Biochemist: What surface does this minibinder cover on its target, a bacterial cupin domain-containing protein?

The target sequence is MTKPPTIDQLVDHLQLEAHPEGGFFKETWRSELTLPSSALPGHPGLRNAGTSIIYLLPAGEVSALHRVRSDELWLHQLGDPLRLELCADSDGEFEERLVGPPPQGQLQALVPAGWWQTATPTEGPAGYSLVGCLVVPGFDFEDFEMLPAADHRNNS

The starting binder is ELSEEEREDLAARARRLAEEWGPDSIVVLFSPSGKLVVAYLEDGEVVSLEPAEEYMERVRRARR

Computed backbone of the complex, before any changes:
């Protein structure tokens, strides 16, 4: 029985980079199909039709509270289940999704465009969660907003 | 390191995003030279602009 890959092995093998929201990522696909601004009233400009990343979140790290103008689909790939929290309002009651293998988790979770989202790995033998994130229309940092750390993290 | 001209450009762009998003936001921008920069806004004013690497290190320390 082989051990799961370590964080360092994954970062090296997949050529991952640190992400401003936390964790590590690499863009794995960006559609060459583009959508003009006239088709995208909720976006400030032209976008690729879709993008995907592979995203690694180590235990003890968080995907900081953020939102994007596009739908984002979280796809379990490897490692421990991921606790995803989402809400239309940044100060509302967040809903929880456990992204991970059945029957305890769901393999996919949708965060609707403009909703606030945050995530942490659950404790488990791998010590990380590895997910895919599909963003439609495609990701651009102009569509990305974070908020300062939540109240439980304001002692730094 | 960001030049004064780059800082002014990034601050203006970040303030525009705050008009759409909200006055207390953290936004991410590419500098004119291609660096990824995190802009921290309070009450519609840019209170810091720092390379993404420095921001991420600071946040990681705060989590410990």
């Amino acid at each position: 029985m082989t051990k799961p890959p370590t964080i360092d092995q994954l970062v090296d093998h997949l050529q991952l980079e640190a992400h401003p929201e936390g964790g590590f990522f690499k863009e794995t696909w960006r559609s060459e199909l583009t959508l003009p601004s006239s088709a995208l009233p909720g976006h400030p400009g032209l976008r690729n039709a879709g993008t995907s990343i592979i995203y690694l979140l180590p235990a003890g790290e968080v995907s900081a509270l953020h939102r994007v103008r596009s739908d984002e689909l979280w796809l379990h790939q490897l490692g421990d289940p991921l606790r995803l929290e989402l809400c239309a309002d940044s100060d509302g009651e967040f809903e929880e999704r456990l992204v991970g293998p059945p029957p305890q988790g769901q393999l996919q979770a949708l965060v609707p465009a403009g909703w606030w989202q945050t995530a942490t790995p659950t404790e488990g033998p791998a010590g990380y969660s590895l997910v895919g994130c599909l963003v439609v229309p495609g990701f651009d940092f102009e569509d990305f907003e974070m908020l300062p750390a939540a109240d439980h993290r304001n002692n730094s | 390191e960001l030049s004064e001209e780059e800082r002014e450009d990034l601050a203006a762009r970040a303030r525009r995003l705050a008009e759409e998003w909200g006055p207390d936001s953290i936004v991410v921008l590419f500098s004119p030279s291609g660096k990824l920069v995190v802009a921290y806004l309070e009450d519609g004013e840019v209170v810091s602009l720092e390379p993404a690497e420095e921001y991420m290190e600071r946040v990681r320390r705060a989590r410990r």

Structural biologist: It covers a patch of mixed hydrophobic and charged residues, made of target F141 through P148, A18 through P20, and nearby loop residues including V62, R67 and R69. Every structure and outcome here comes from a structure prediction model, with no binding measurements behind it.

Biochemist: The first step is V27L, in the binder's first strand. What happens?

Structural biologist: The variant is far more likely to bind, by the model, and becomes the best design so far. V27 only grazes target F144, whereas L27 rests against target E145. Leucine's extra reach probably lets it meet the surface more fully.

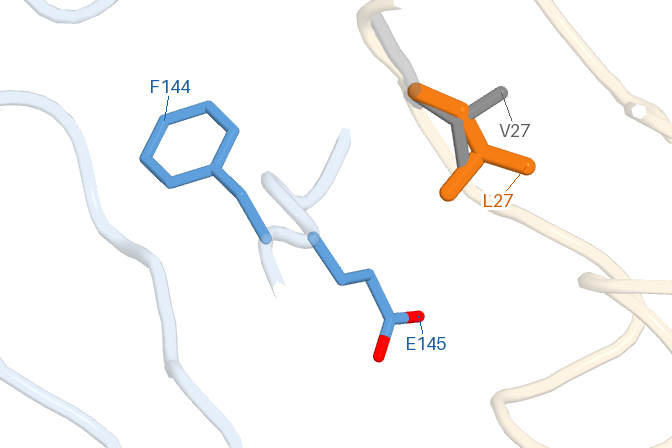
V27L is shown with target F144 and E145, with the old side chain gray, the new one orange and target residues blue. In every panel, a dashed line is a polar contact in that particular model; the text follows the consensus of the predictions, so the two can differ.

Biochemist: Keeping that, what about L27I with F30Y, on the same strand?

Structural biologist: The pair is predicted to be neutral and is not kept. I27 has no consistent target contact, while Y30 lies against target F141 as F30 does. The contacts don't explain why losing the L27 interaction costs nothing overall.

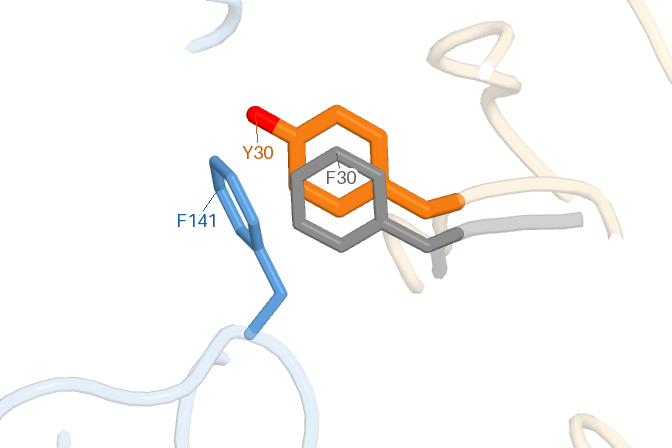
F30Y is shown with target F141.

Biochemist: And R63N, in the binder's second helix?

Structural biologist: It is also predicted to be neutral, so R63 stays. Although it hydrogen bonds to the backbone of target V62 at the start, R63 has no stable partner in the best design so far. N63 just brushes target G60 and V62, so little is lost or gained.

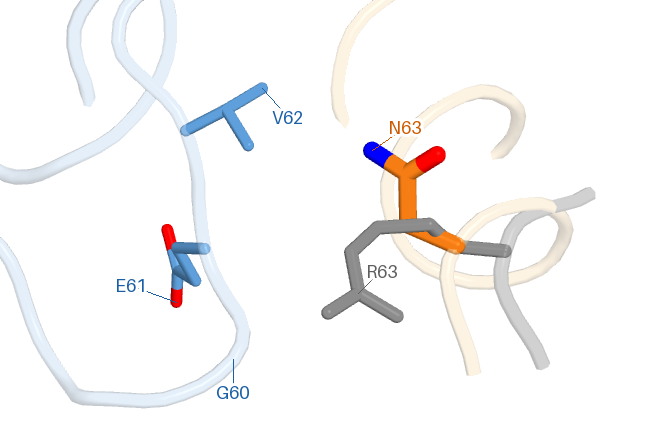
R63N is shown with target G60, E61 and V62.

Biochemist: What does V28M do in the first strand?

Structural biologist: It is predicted to be strongly deleterious and is dropped. V28 nestles against target P20, F141 and F144, but with methionine the model cannot place the binder reliably. This hydrophobic cluster may have room only for a compact side chain.

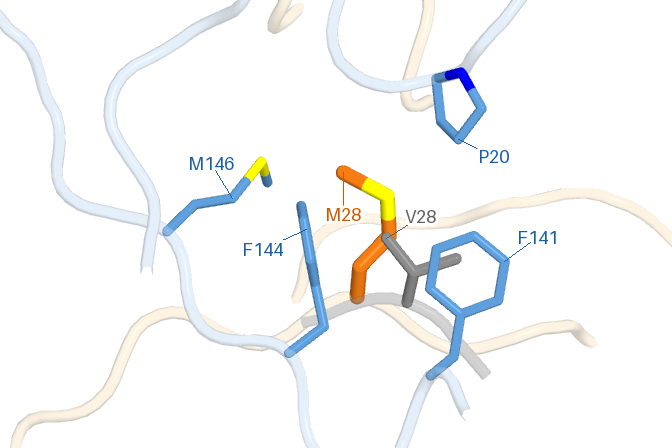
V28M is shown with target P20, F141, F144 and M146.

Biochemist: How about E20D in the first helix, with E42R in the second strand?

Structural biologist: Together they are predicted to be beneficial, and both carry forward. D20 keeps the salt bridge that E20 makes with target R69, using a shorter, less flexible side chain. Neither E42 nor R42 steadily contacts the target, though the swap changes the binder's net charge. This step cannot separate their contributions.

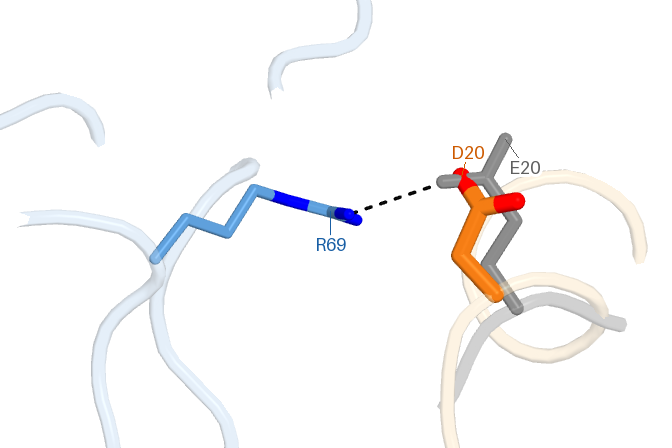
E20D is shown with target R69.

Biochemist: Next come L17Y and D20Y, both in the first helix.

Structural biologist: That variant is far less likely to bind, by the model, and is set aside. Beforehand, L17 touches target P44 and E142, and D20 pairs with target R69; afterward, the binder's placement is uncertain. The lost charge, the added bulk or both could be responsible.

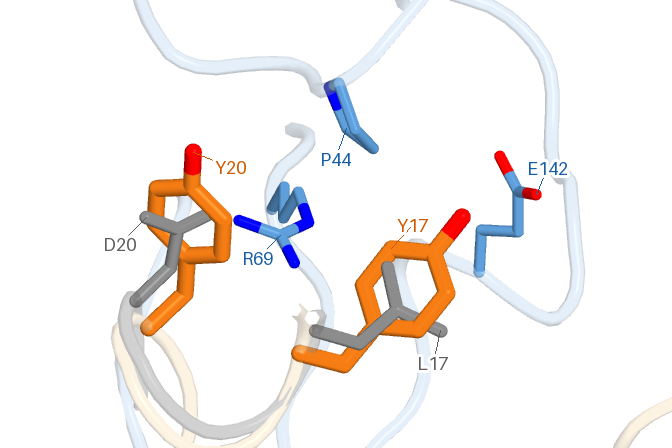
L17Y and D20Y are laid onto the earlier design's pose, with target P44, R69 and E142.

Biochemist: What about L41V, in the second strand?

Structural biologist: It is predicted to be neutral, and L41 remains. Neither side chain holds a contact with the target. Binder W21 gains a backbone hydrogen bond to target R67, without any clear benefit.

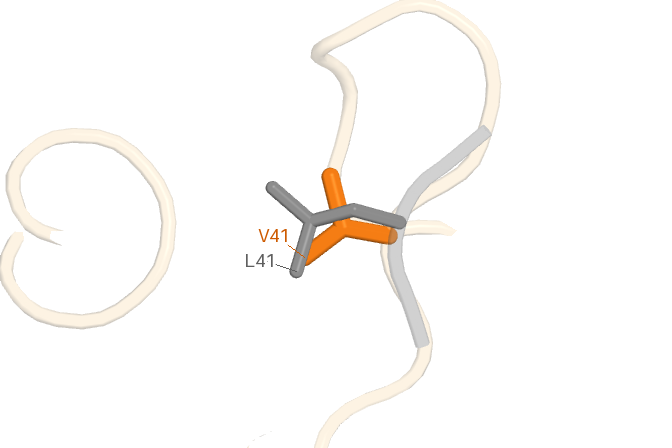
L41V is shown with no target residue close enough to draw.

Biochemist: And I26P, in the first strand?

Structural biologist: This edit is predicted to be strongly deleterious, so I26 stays. I26 forms a backbone-to-backbone hydrogen bond with target M146 and lies against M146 and P148. The proline variant has no dependable bound arrangement. Proline lacks an amide hydrogen and restricts the backbone, which plausibly disrupts that pairing.

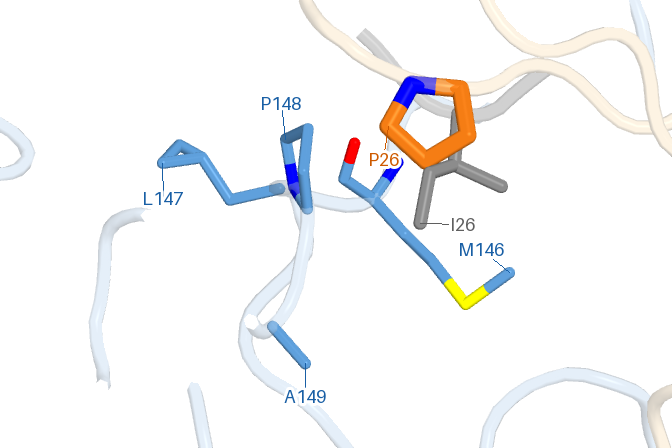
I26P is laid onto the earlier design's pose, with target M146, L147, P148 and A149.

Biochemist: What follows from combining L17P and R42Y?

Structural biologist: The design is less likely to bind, by the model, and neither edit is kept. P17 loses leucine's contacts with target P44 and E142, while position 42 still has no regular partner. Binder G22 gains a backbone hydrogen bond to target E145, but binder W21 stops touching target R69. Proline may distort the first helix, though its effect isn't isolated.

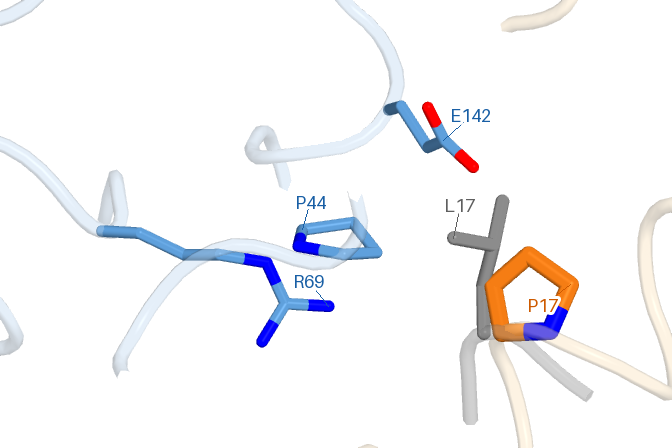
L17P is shown with target P44, R69 and E142.

Biochemist: How does W21E, in the loop after the first helix, fare with I26T?

Structural biologist: The combination is predicted to be strongly deleterious and is discarded. W21 spreads across target R67, R69, D143 and E145, and I26 pairs with target M146; with both replaced, the model finds no convincing complex. Glutamate might be repelled by the target's acids, or threonine might suit the hydrophobic surface poorly.

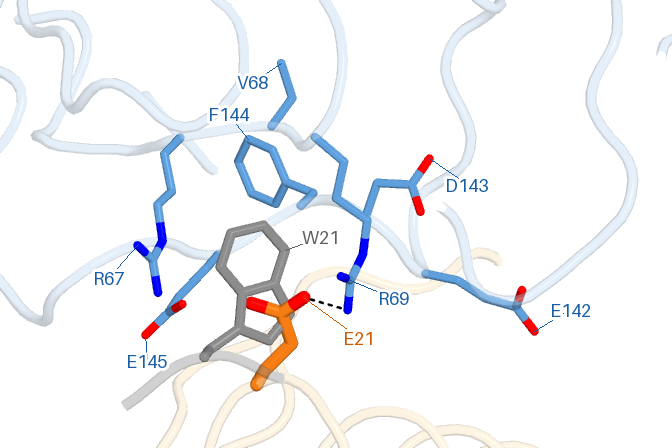
W21E is shown with target R67 through R69 and E142 through E145.

Biochemist: What about S25K, in that same loop?

Structural biologist: It leaves the design far less likely to bind, by the model, so serine is retained. S25 sits against target E145 and hydrogen bonds to it, whereas the lysine variant cannot be positioned with confidence. A small hydroxyl side chain seems to fit where a long one does not, even with a complementary charge.

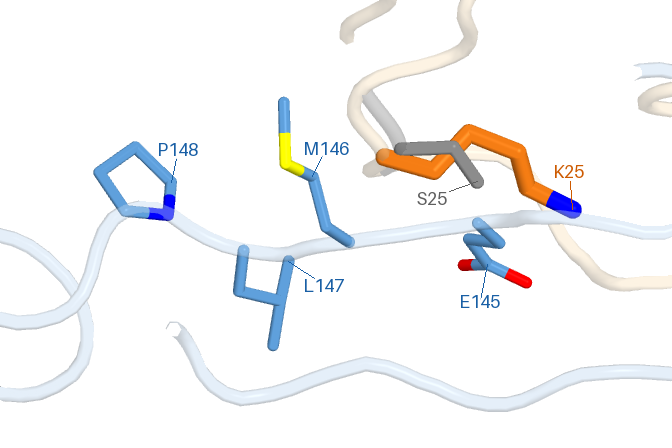
S25K is shown with target E145, M146, L147 and P148.

Biochemist: Back in the first helix, what does L17E do?

Structural biologist: It is predicted to be neutral and is not adopted. E17 loses target P44 but still touches target E142, bringing like charges close. Binder Y40 also gains a contact with target P148, which might offset some repulsion.

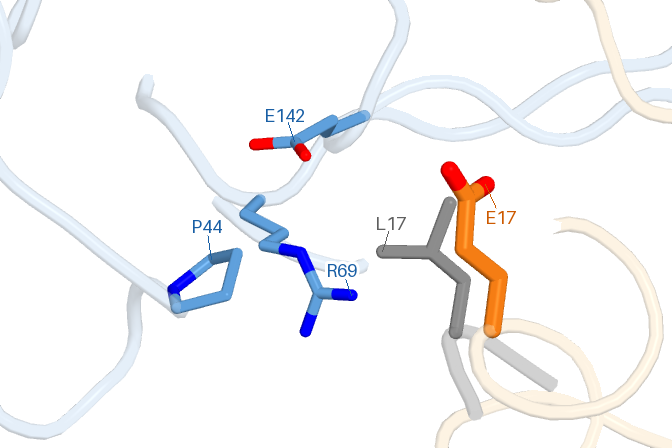
L17E is shown with target P44, R69 and E142.

Biochemist: And L17F?

Structural biologist: That is predicted to be strongly deleterious, so L17 stays. F17 keeps target E142 and loses target P44. Glutamate loses P44 too without penalty, so that contact cannot explain the result. Perhaps a rigid aromatic ring is hard to accommodate here.

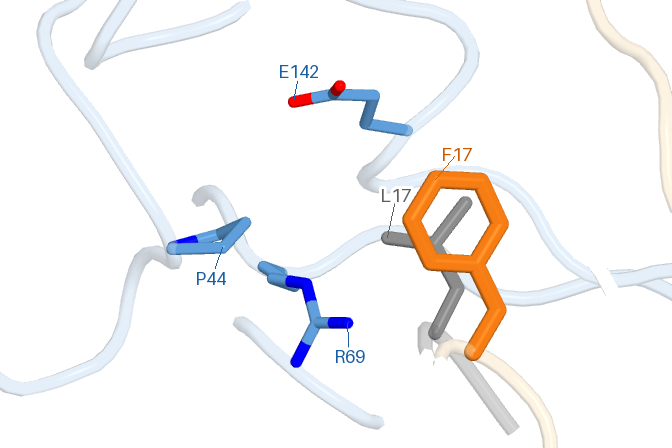
L17F is shown with target P44, R69 and E142.

Biochemist: What happens with F30V, in the first strand?

Structural biologist: The edit is predicted to be neutral, leaving the best design so far unchanged. F30 leans on target F141, which V30 scarcely reaches. A ring appears dispensable here, possibly because binder V28 and L36 also cover F141.

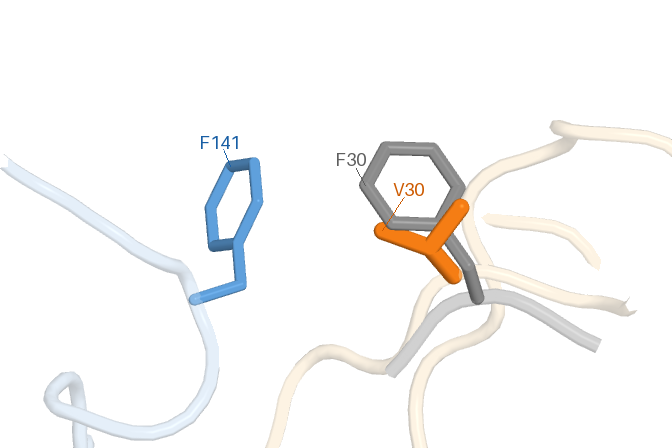
F30V is shown with target F141.

Biochemist: What about W21K, in the loop?

Structural biologist: The variant is more likely to bind, by the model, and becomes the best design so far. K21 gives up tryptophan's packing against target R67, R69 and D143, keeps E145, and hydrogen bonds to the backbone of target E142. Binder G22 adds a backbone hydrogen bond to target E145. These polar gains may outweigh placing lysine near the positive target R69.

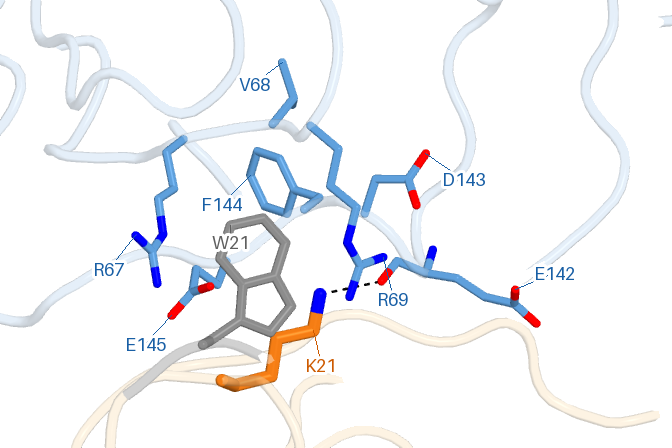
W21K is shown with target R67 through R69 and E142 through E145.

Biochemist: From there, how does I26A do?

Structural biologist: It is predicted to be deleterious and is not kept. A26 preserves the backbone bond to target M146 and still touches M146 and P148, and binder Y55 gains a contact with P148. The contacts alone don't explain the decline, but alanine presumably buries less hydrophobic surface.

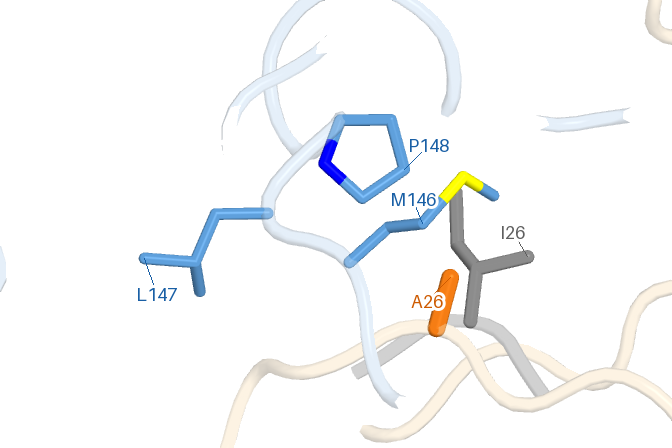
I26A is shown with target M146, L147 and P148.

Biochemist: And D20E, restoring the starting residue?

Structural biologist: The design becomes far less likely to bind, by the model, so D20 stays. Aspartate bridges to target R69, while glutamate leaves the binding mode unresolved. E20 does make that bridge in the starting design, so the preference for the shorter acid may depend on other binder residues, such as K21.

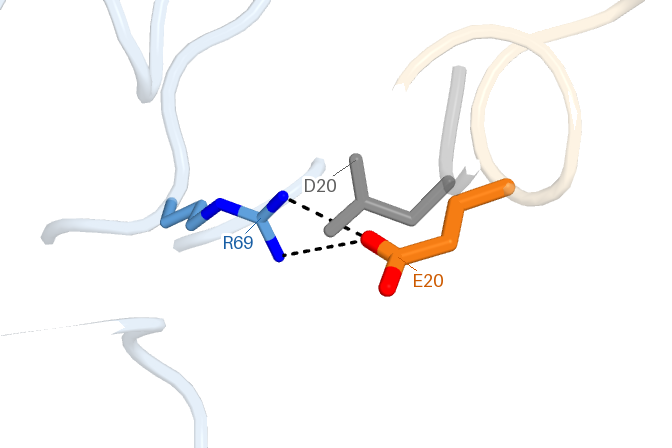
D20E is shown with target R69.

Biochemist: What does K21H do next door?

Structural biologist: It is predicted to be strongly deleterious, and lysine remains. H21 keeps the hydrogen bond to the target E142 backbone and the contact with E145, adding a hydrogen bond to E145 and packing against target D143. However, binder D20 loses its salt bridge with target R69, which may matter more than those gains.

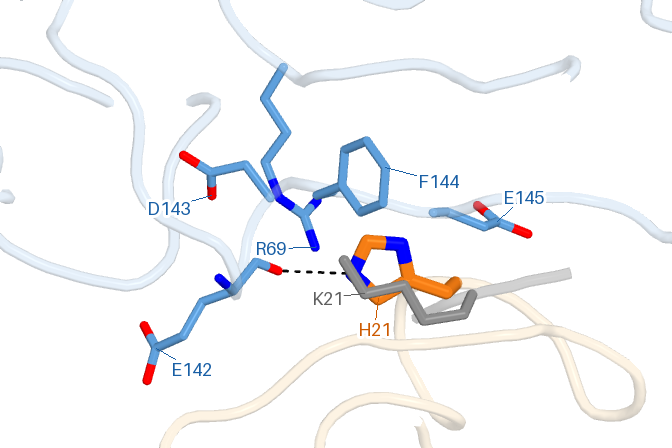
K21H is shown with target R69 and E142 through E145.

Biochemist: Which design is best overall?

Structural biologist: The one carrying E20D, W21K, V27L and E42R. It is far more likely to bind than the start, by the model, and its interface is predicted with confidence.

Its sequence is ELSEEEREDLAARARRLAEDKGPDSILVLFSPSGKLVVAYLRDGEVVSLEPAEEYMERVRRARR

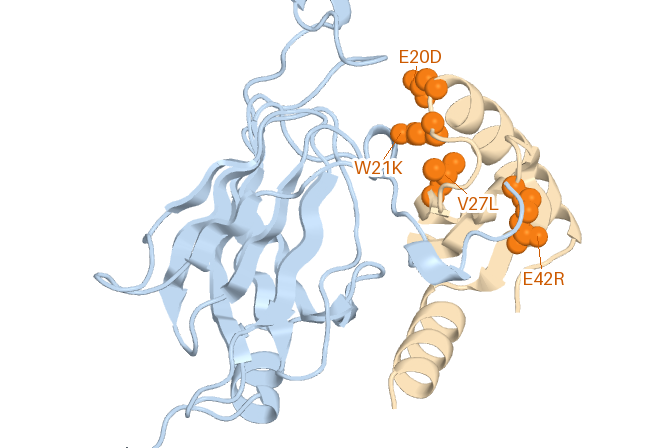
The whole final complex is shown with the target pale blue, the binder pale orange and side chains that differ from the start as orange spheres.

Biochemist: So what does this target want from a binder?

Structural biologist: The predictions favor a hydrophobic strand beside a precisely fitted polar loop. On the strand, that means isoleucine at 26, with its backbone paired to target M146, leucine over valine at 27, and compact valine at 28 against target P20, F141 and F144. In and beside the loop, they favor aspartate at 20 for target R69, lysine at 21 for the target E142 backbone, and small, polar serine at 25 for target E145.

Binder positions 30, 41 and 63 tolerate the edits tried. The predictions argue against phenylalanine at 17, histidine at 21, proline or alanine at 26, and longer side chains at 20, 25 and 28, even when their charge or hydrophobicity looks suitable.